Engineer: A leucine in a helix of the target, UPF0122 protein H8706_09945 from Oscillospiraceae, is flanked by the CDR1 and CDR2 loops of our nanobody.

The target sequence is MFLKNLNFGYLLDFYGKVLPDRTAQMLDLYYNEDLSLAEIADNFGITRQGVRDAIKRGEDELTKLEENLKLTEKIERLNFETEKLKKIAQDKNYTDILEISNRLSEILYL

The starting nanobody is QVQLVESGGGLVQAGGSLRLSCAASGSDFIILLMGWYRQAPGKQRELVAAISIFGNTVYADSVKGRFTLSRDNAKNTVYLQMNSLKPEDTAVYYCNVLAGELYWGQGTQVTVSS

Predicted structure:
Amino acid sequence: MFLKNLNFGYLLDFYGKVLPDRTAQMLDLYYNEDLSLAEIADNFGITRQGVRDAIKRGEDELTKLEENLKLTEKIERLNFETEKLKKIAQDKNYTDILEISNRLSEILYL
Amino acid sequence: QVQLVESGGGLVQAGGSLRLSCAASGSDFIILLMGWYRQAPGKQRELVAAISIFGNTVYADSVKGRFTLSRDNAKNTVYLQMNSLKPEDTAVYYCNVLAGELYWGQGTQVTVSS
């Protein structure tokens, strides 16, 4: 797969805490709470266009963070390889390697 | 509780250099991101640079080519080398880490005089 579709809700799990609080709150309401632009505008006391502009800036920031830091890309690749290691350790009854692999999986969850 | 120890701020003439450091200790979690934010009087806090545990970096456009961020994972320490400093770089610089939670340093003043 040569193209990756970004999931902004997922990016918020990793990067939301490094965004300005107001931006992170709007994106969370939009992507995770499924509020409309009008509902978000009411919550923040601004216009619908103001919300749309803030969400767009937040999306651009999340995209820039992931393009440069690659945190979610690398974590997903590590999870994929860790699951392969667990399978080999299980099939060959390498219990100490399986234990280490389980700890790797725990580390990769935030 | 994560404890952050910042050092390296101060007063410097335009064109000069400073090196900031920030050591994190006491984390039960892997420190996924370390970095620096800054806030000038009357302005919003802005990202200066961040580095992941994997060594990938992001820089604000205003500091690219002048600032270099590096990280020592064994010491949980991040370093910001600031070269070619400008008066516009004057701000309080805050160390920041993501380790399960987001933690902030107390800030260190950087002042660049003409």

Analyst: That is target L71, met by binder L32, L33 and F54. Numbering runs sequentially along each chain, without an antibody scheme. Every structure and outcome here is a model's prediction, not a laboratory measurement. Each mutant is compared with the template, the best design so far.

Engineer: What does L102->Y do in CDR3?

Analyst: It is predicted to bind better and becomes the template. Leucine only rests against target K17. Tyrosine keeps that contact and hydrogen-bonds to the backbone of target F14, which probably outweighs losses elsewhere, including binder Y37's hydrogen bond to target V18.

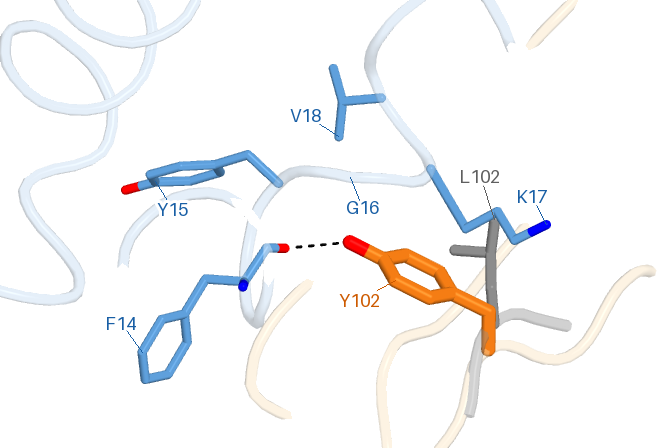
L102->Y near target F14 and K17, with the old side chain gray, the new one orange and target residues blue. Here and below, any dashes link polar atoms that lie close in one sampled model; a bond that most other predictions lack is treated as absent in the text.

Engineer: And V58->G + G100->P?

Analyst: Predicted affinity decreases. In CDR2, valine lies against target L65, N68 and L69, while glycine only grazes the last two. Position 100 in CDR3 makes no lasting contact either way, so lost packing is the likelier cause.

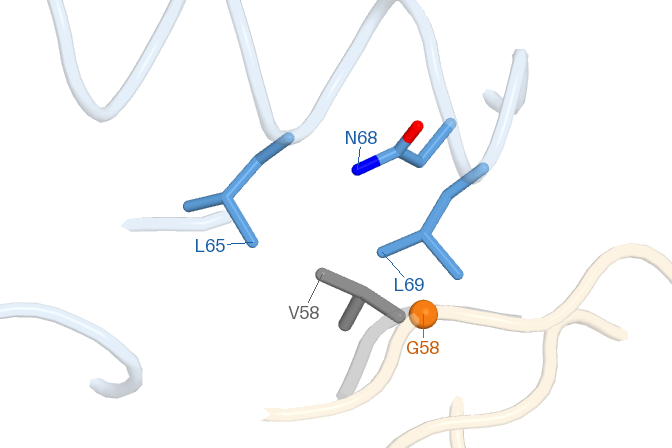
V58->G beside target L65, N68 and L69.

Engineer: How about N56->D + V58->Y in CDR2?

Analyst: This mutant comes out ahead in the prediction, and both mutations join the template. Aspartate keeps asparagine's contacts with target L69 and K70 and adds a salt bridge to K74. Tyrosine covers valine's patch, extends to target K64 and hydrogen-bonds to E61. Binder D61 also pairs with target K64. Either mutation could supply the gain.

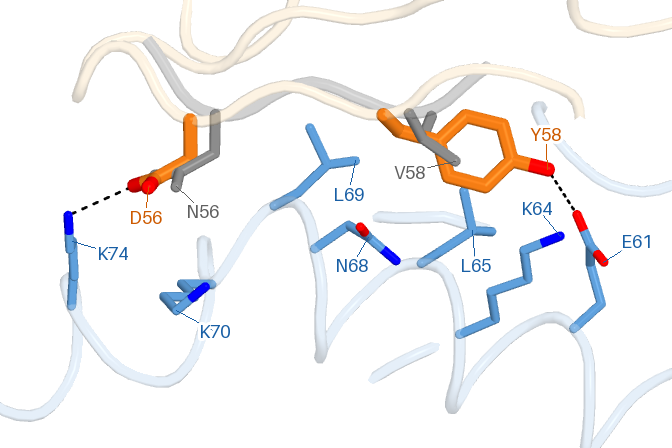
N56->D + V58->Y with target E61, K64, L69 and K74.

Engineer: What about I30->A in CDR1?

Analyst: It is predicted to bind more tightly and is carried forward. Alanine touches target I107 as isoleucine does, but adds a backbone-to-backbone hydrogen bond with it, and binder F29 now meets target Y109. The smaller side chain probably lets the main chains approach.

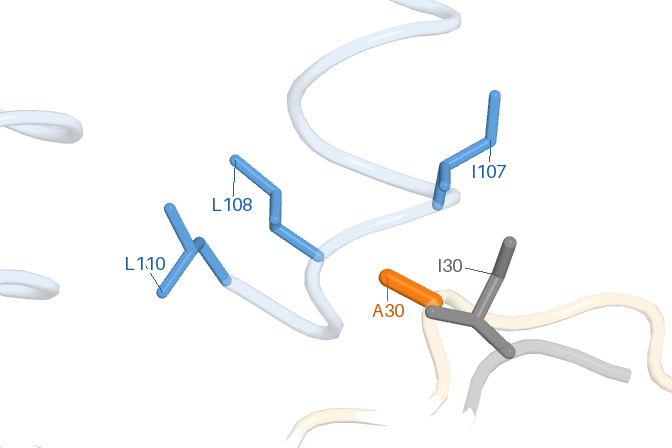
I30->A next to target I107 and L108.

Engineer: Does the reversion Y102->L matter?

Analyst: It is inferior by the score, so tyrosine stays. Leucine still touches target K17 but has no hydroxyl for the F14 backbone, which supports a role for that hydrogen bond.

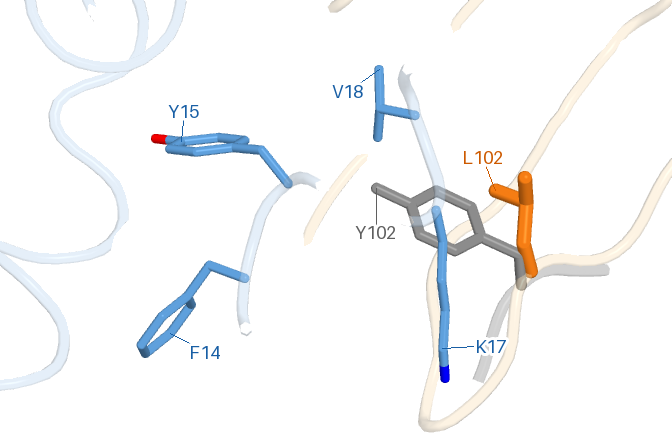
Y102->L beside target F14 and K17.

Engineer: What happens with A99->P in CDR3?

Analyst: Predicted affinity is about the same, and the template stands. Neither residue holds a contact with the target. Binder Y102 loses its hydrogen bond, perhaps offset by new packing against target L71 and V18.

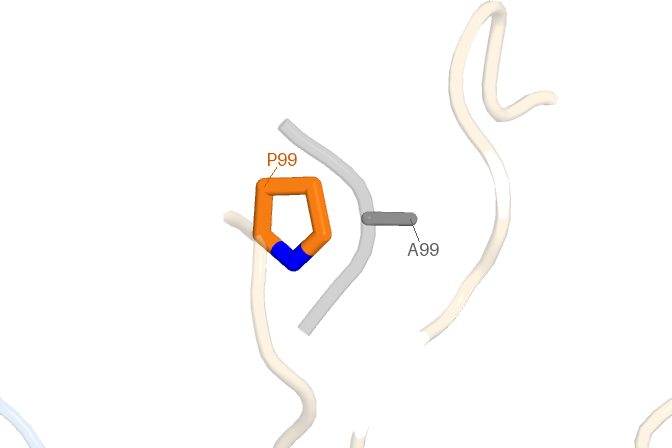
A99->P, with no target residue close enough to draw.

Engineer: And F54->P + Y102->F?

Analyst: The pair is predicted to bind far worse. In CDR2, F54 lies across target L71, K74 and I75, whereas proline reaches only K74. F102 touches target K17 and V18 but cannot hydrogen-bond to F14. CDR1 also lets go of target I107 and Y109, and new hydrogen bonds from binder S52 apparently cannot compensate.

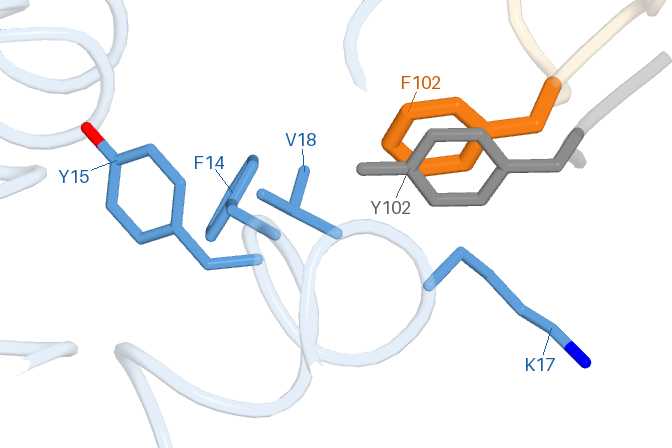
Y102->F near target F14, K17 and V18.

Engineer: What does L33->K do in CDR1?

Analyst: Predicted affinity decreases sharply. Leucine sits against target L69, and the lysine mutant has no reliable placement on the target. Burying a charge beside that hydrophobic side chain is a plausible cause.

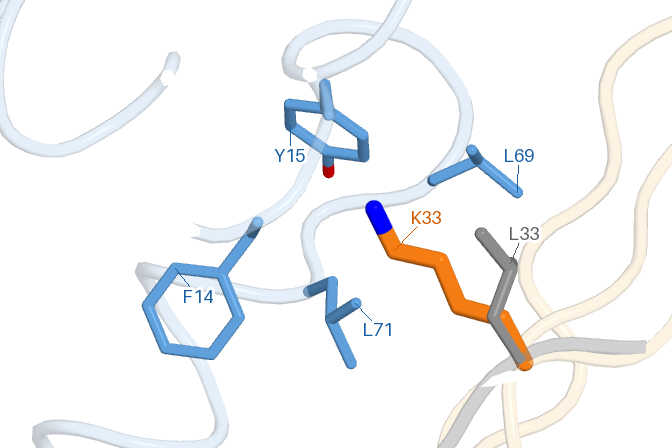
L33->K laid onto the template's pose, near target L69 and L71.

Engineer: How does A30->V + I51->N fare?

Analyst: It comes out behind in the prediction. Valine still touches target I107, but the backbone hydrogen bond disappears, as does binder F29's contact with target Y109. Like isoleucine, branched valine may hold the chains apart. Position 51 in CDR2 only brushes target L69 either way, though asparagine could disturb the nanobody's own packing.

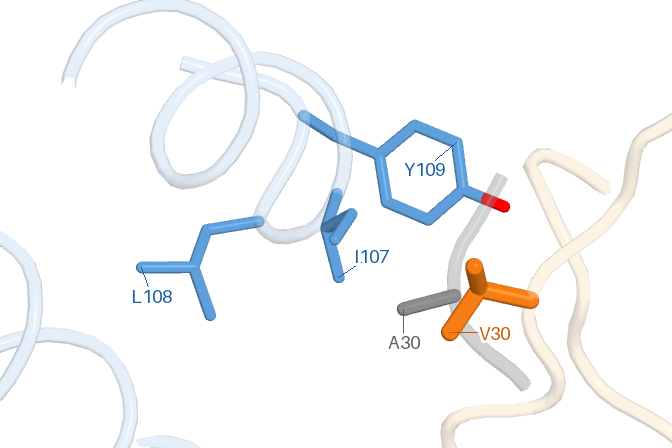
A30->V beside target I107 and Y109.

Engineer: And F29->Y + F54->M?

Analyst: This mutant is predicted to bind much more weakly. Tyrosine preserves the contact with target Y109, but methionine keeps only K74, giving up L71 and I75. A flexible chain seems a poor replacement for a broad ring here.

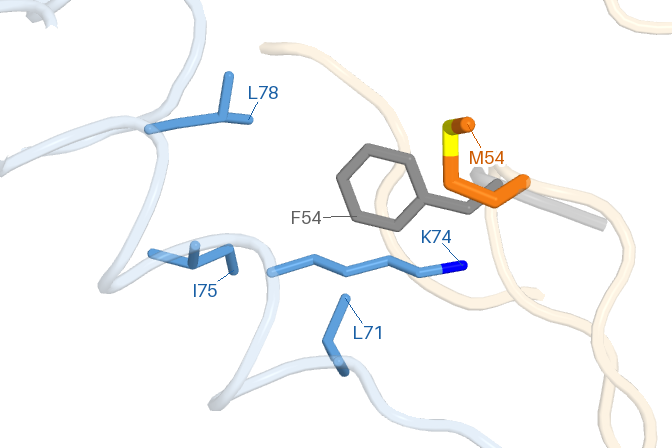
F54->M with target L71, K74 and I75.

Engineer: What about reverting with D56->N + Y58->V?

Analyst: It is predicted to bind worse. Asparagine loses the salt bridge to target K74, and valine reaches neither E61 nor K64. Binder D61's salt bridge goes too. The pair seems valuable, but its members' shares remain unresolved.

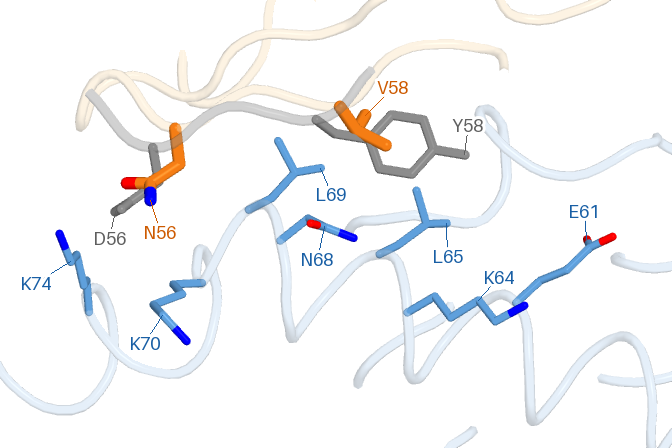
D56->N + Y58->V near target E61, K64 and K74.

Engineer: What comes of A30->G + L32->F in CDR1?

Analyst: Predicted affinity decreases. Glycine scarcely touches target I107 and loses the backbone bond, so alanine's methyl group may help seat the loop. Phenylalanine keeps leucine's contacts with target L71 and I75 but trades F14 for I107. Either mutation could be responsible.

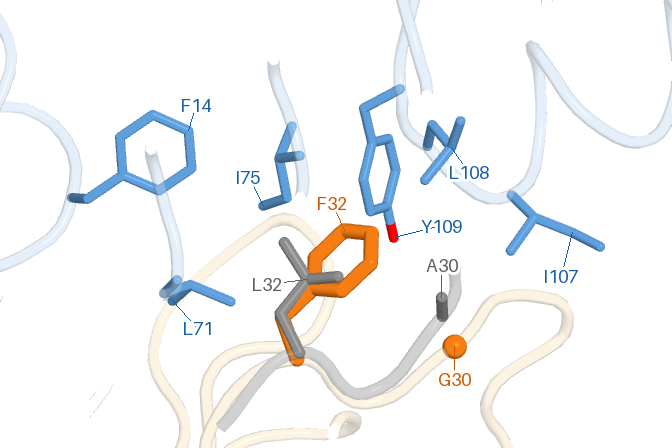
A30->G + L32->F among target F14, L71, I75 and I107.

Engineer: And S52->W + D56->Y in CDR2?

Analyst: It is far inferior by the score, with no dependable pose. In the template, serine just skims target L69 and L71, and aspartate pairs with K74. The large rings may crowd this surface, and tyrosine also removes the negative charge.

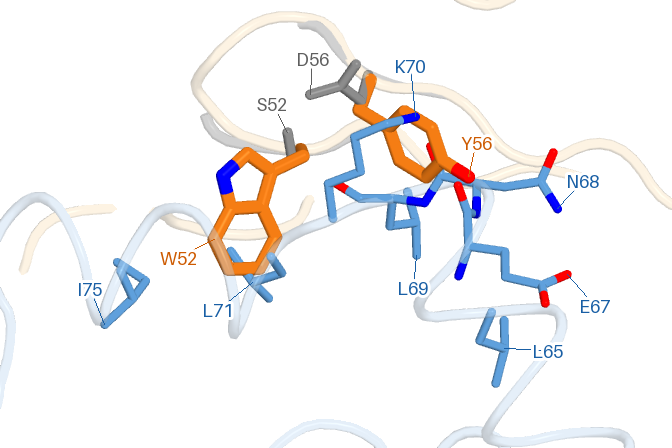
S52->W + D56->Y laid onto the template's pose, near target L69, K70 and L71.

Engineer: Does T57->N in CDR2 change anything?

Analyst: The prediction is essentially level, so threonine stays. Both residues make only glancing contact with target N68 and L69.

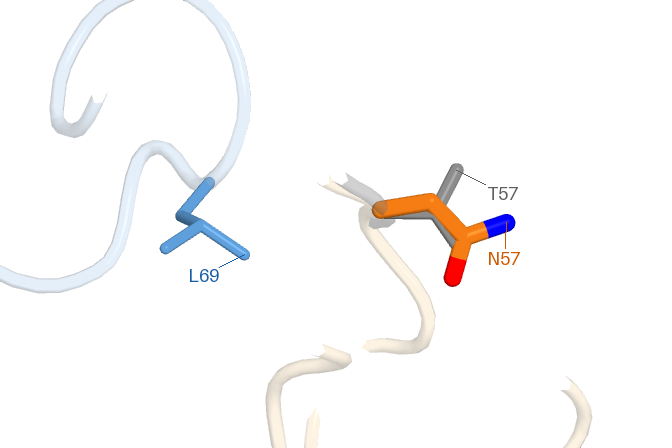
T57->N near target L69.

Engineer: How about F29->Y + F54->W?

Analyst: Predicted binding is about unchanged, and the template remains. Tyrosine keeps target Y109 and adds I107, while tryptophan covers L71, K74 and I75 and reaches L78. The methionine mutant also carries F29->Y, so its large drop points to position 54, which appears to need an aromatic ring.

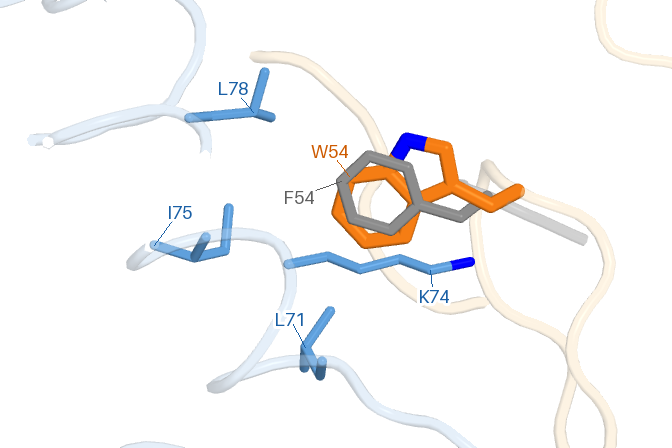
F54->W against target L71, K74, I75 and L78.

Engineer: And F29->V in CDR1?

Analyst: It comes out roughly even in the prediction and is not kept. Valine gives up the ring's packing on target Y109 and only skirts E106, I107 and Y109. Binder Y58 also loses its hydrogen bond to target E61, so neither interaction looks essential.

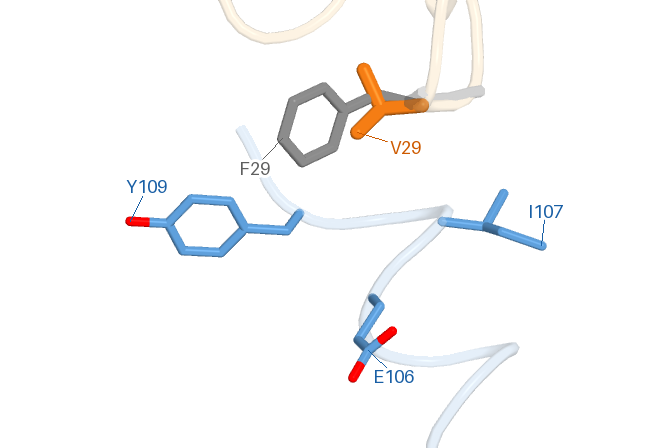
F29->V beside target E106, I107 and Y109.

Engineer: What does F29->N + Y102->F do?

Analyst: It is predicted to bind more weakly. Asparagine loses target Y109, and neighboring A30 comes away from target I107. F102 retains target K17 but lacks the hydroxyl for the F14 backbone. Both losses may contribute.

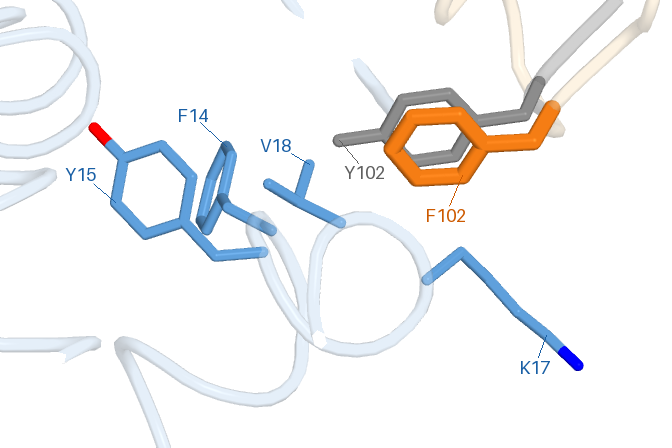
Y102->F near target F14 and K17.

Engineer: And G100->S in CDR3?

Analyst: It is predicted to bind worse. Glycine grazes target Y109 and serine grazes K17, which explains little. However, binder F29 and A30 lose target Y109 and I107, so the effect may be indirect, through loop shape.

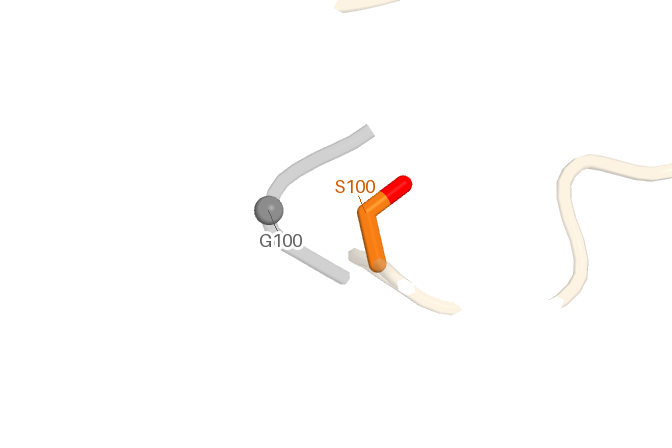
G100->S with the template laid onto the new pose and no target residue close enough to draw.

Engineer: Which design is best overall?

Analyst: The template carrying I30->A + N56->D + V58->Y + L102->Y. It is predicted to bind far better than the starting nanobody, with a confidently modelled interface.

Its sequence is QVQLVESGGGLVQAGGSLRLSCAASGSDFAILLMGWYRQAPGKQRELVAAISIFGDTYYADSVKGRFTLSRDNAKNTVYLQMNSLKPEDTAVYYCNVLAGEYYWGQGTQVTVSS

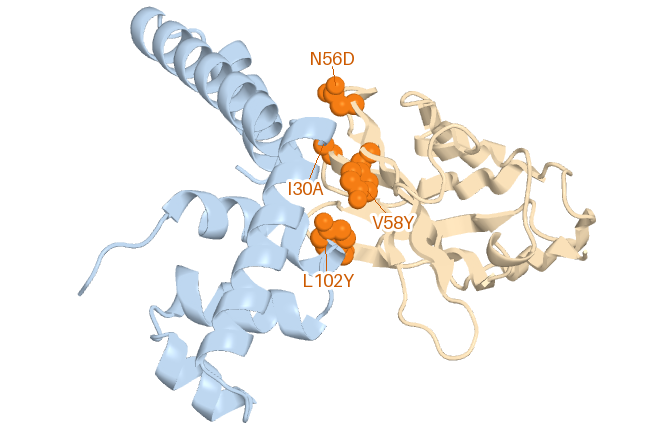
The whole final complex, with the target pale blue, the binder pale orange and side chains that differ from the start as orange spheres.

Engineer: What does this target want from a binder?

Analyst: The predictions favor a hydrophobic center: binder L32 and an aromatic residue at 54 against target L71 and I75, with L33 against target L69. Around it, they favor alanine at 30 for the backbone bond to target I107, tyrosine at 102 for the F14 backbone, and D56 together with Y58 for target K74 and the stretch from E61 to L69. Binder positions 57 and 99 tolerate the mutations tried, and 29 accepts valine.

They disfavor lysine at 33, methionine at 54, isoleucine at 30, leucine at 102 and serine at 100. On the evidence of paired mutations only, they also argue against proline at 54, glycine at 58, valine or glycine at 30, and large rings at both 52 and 56.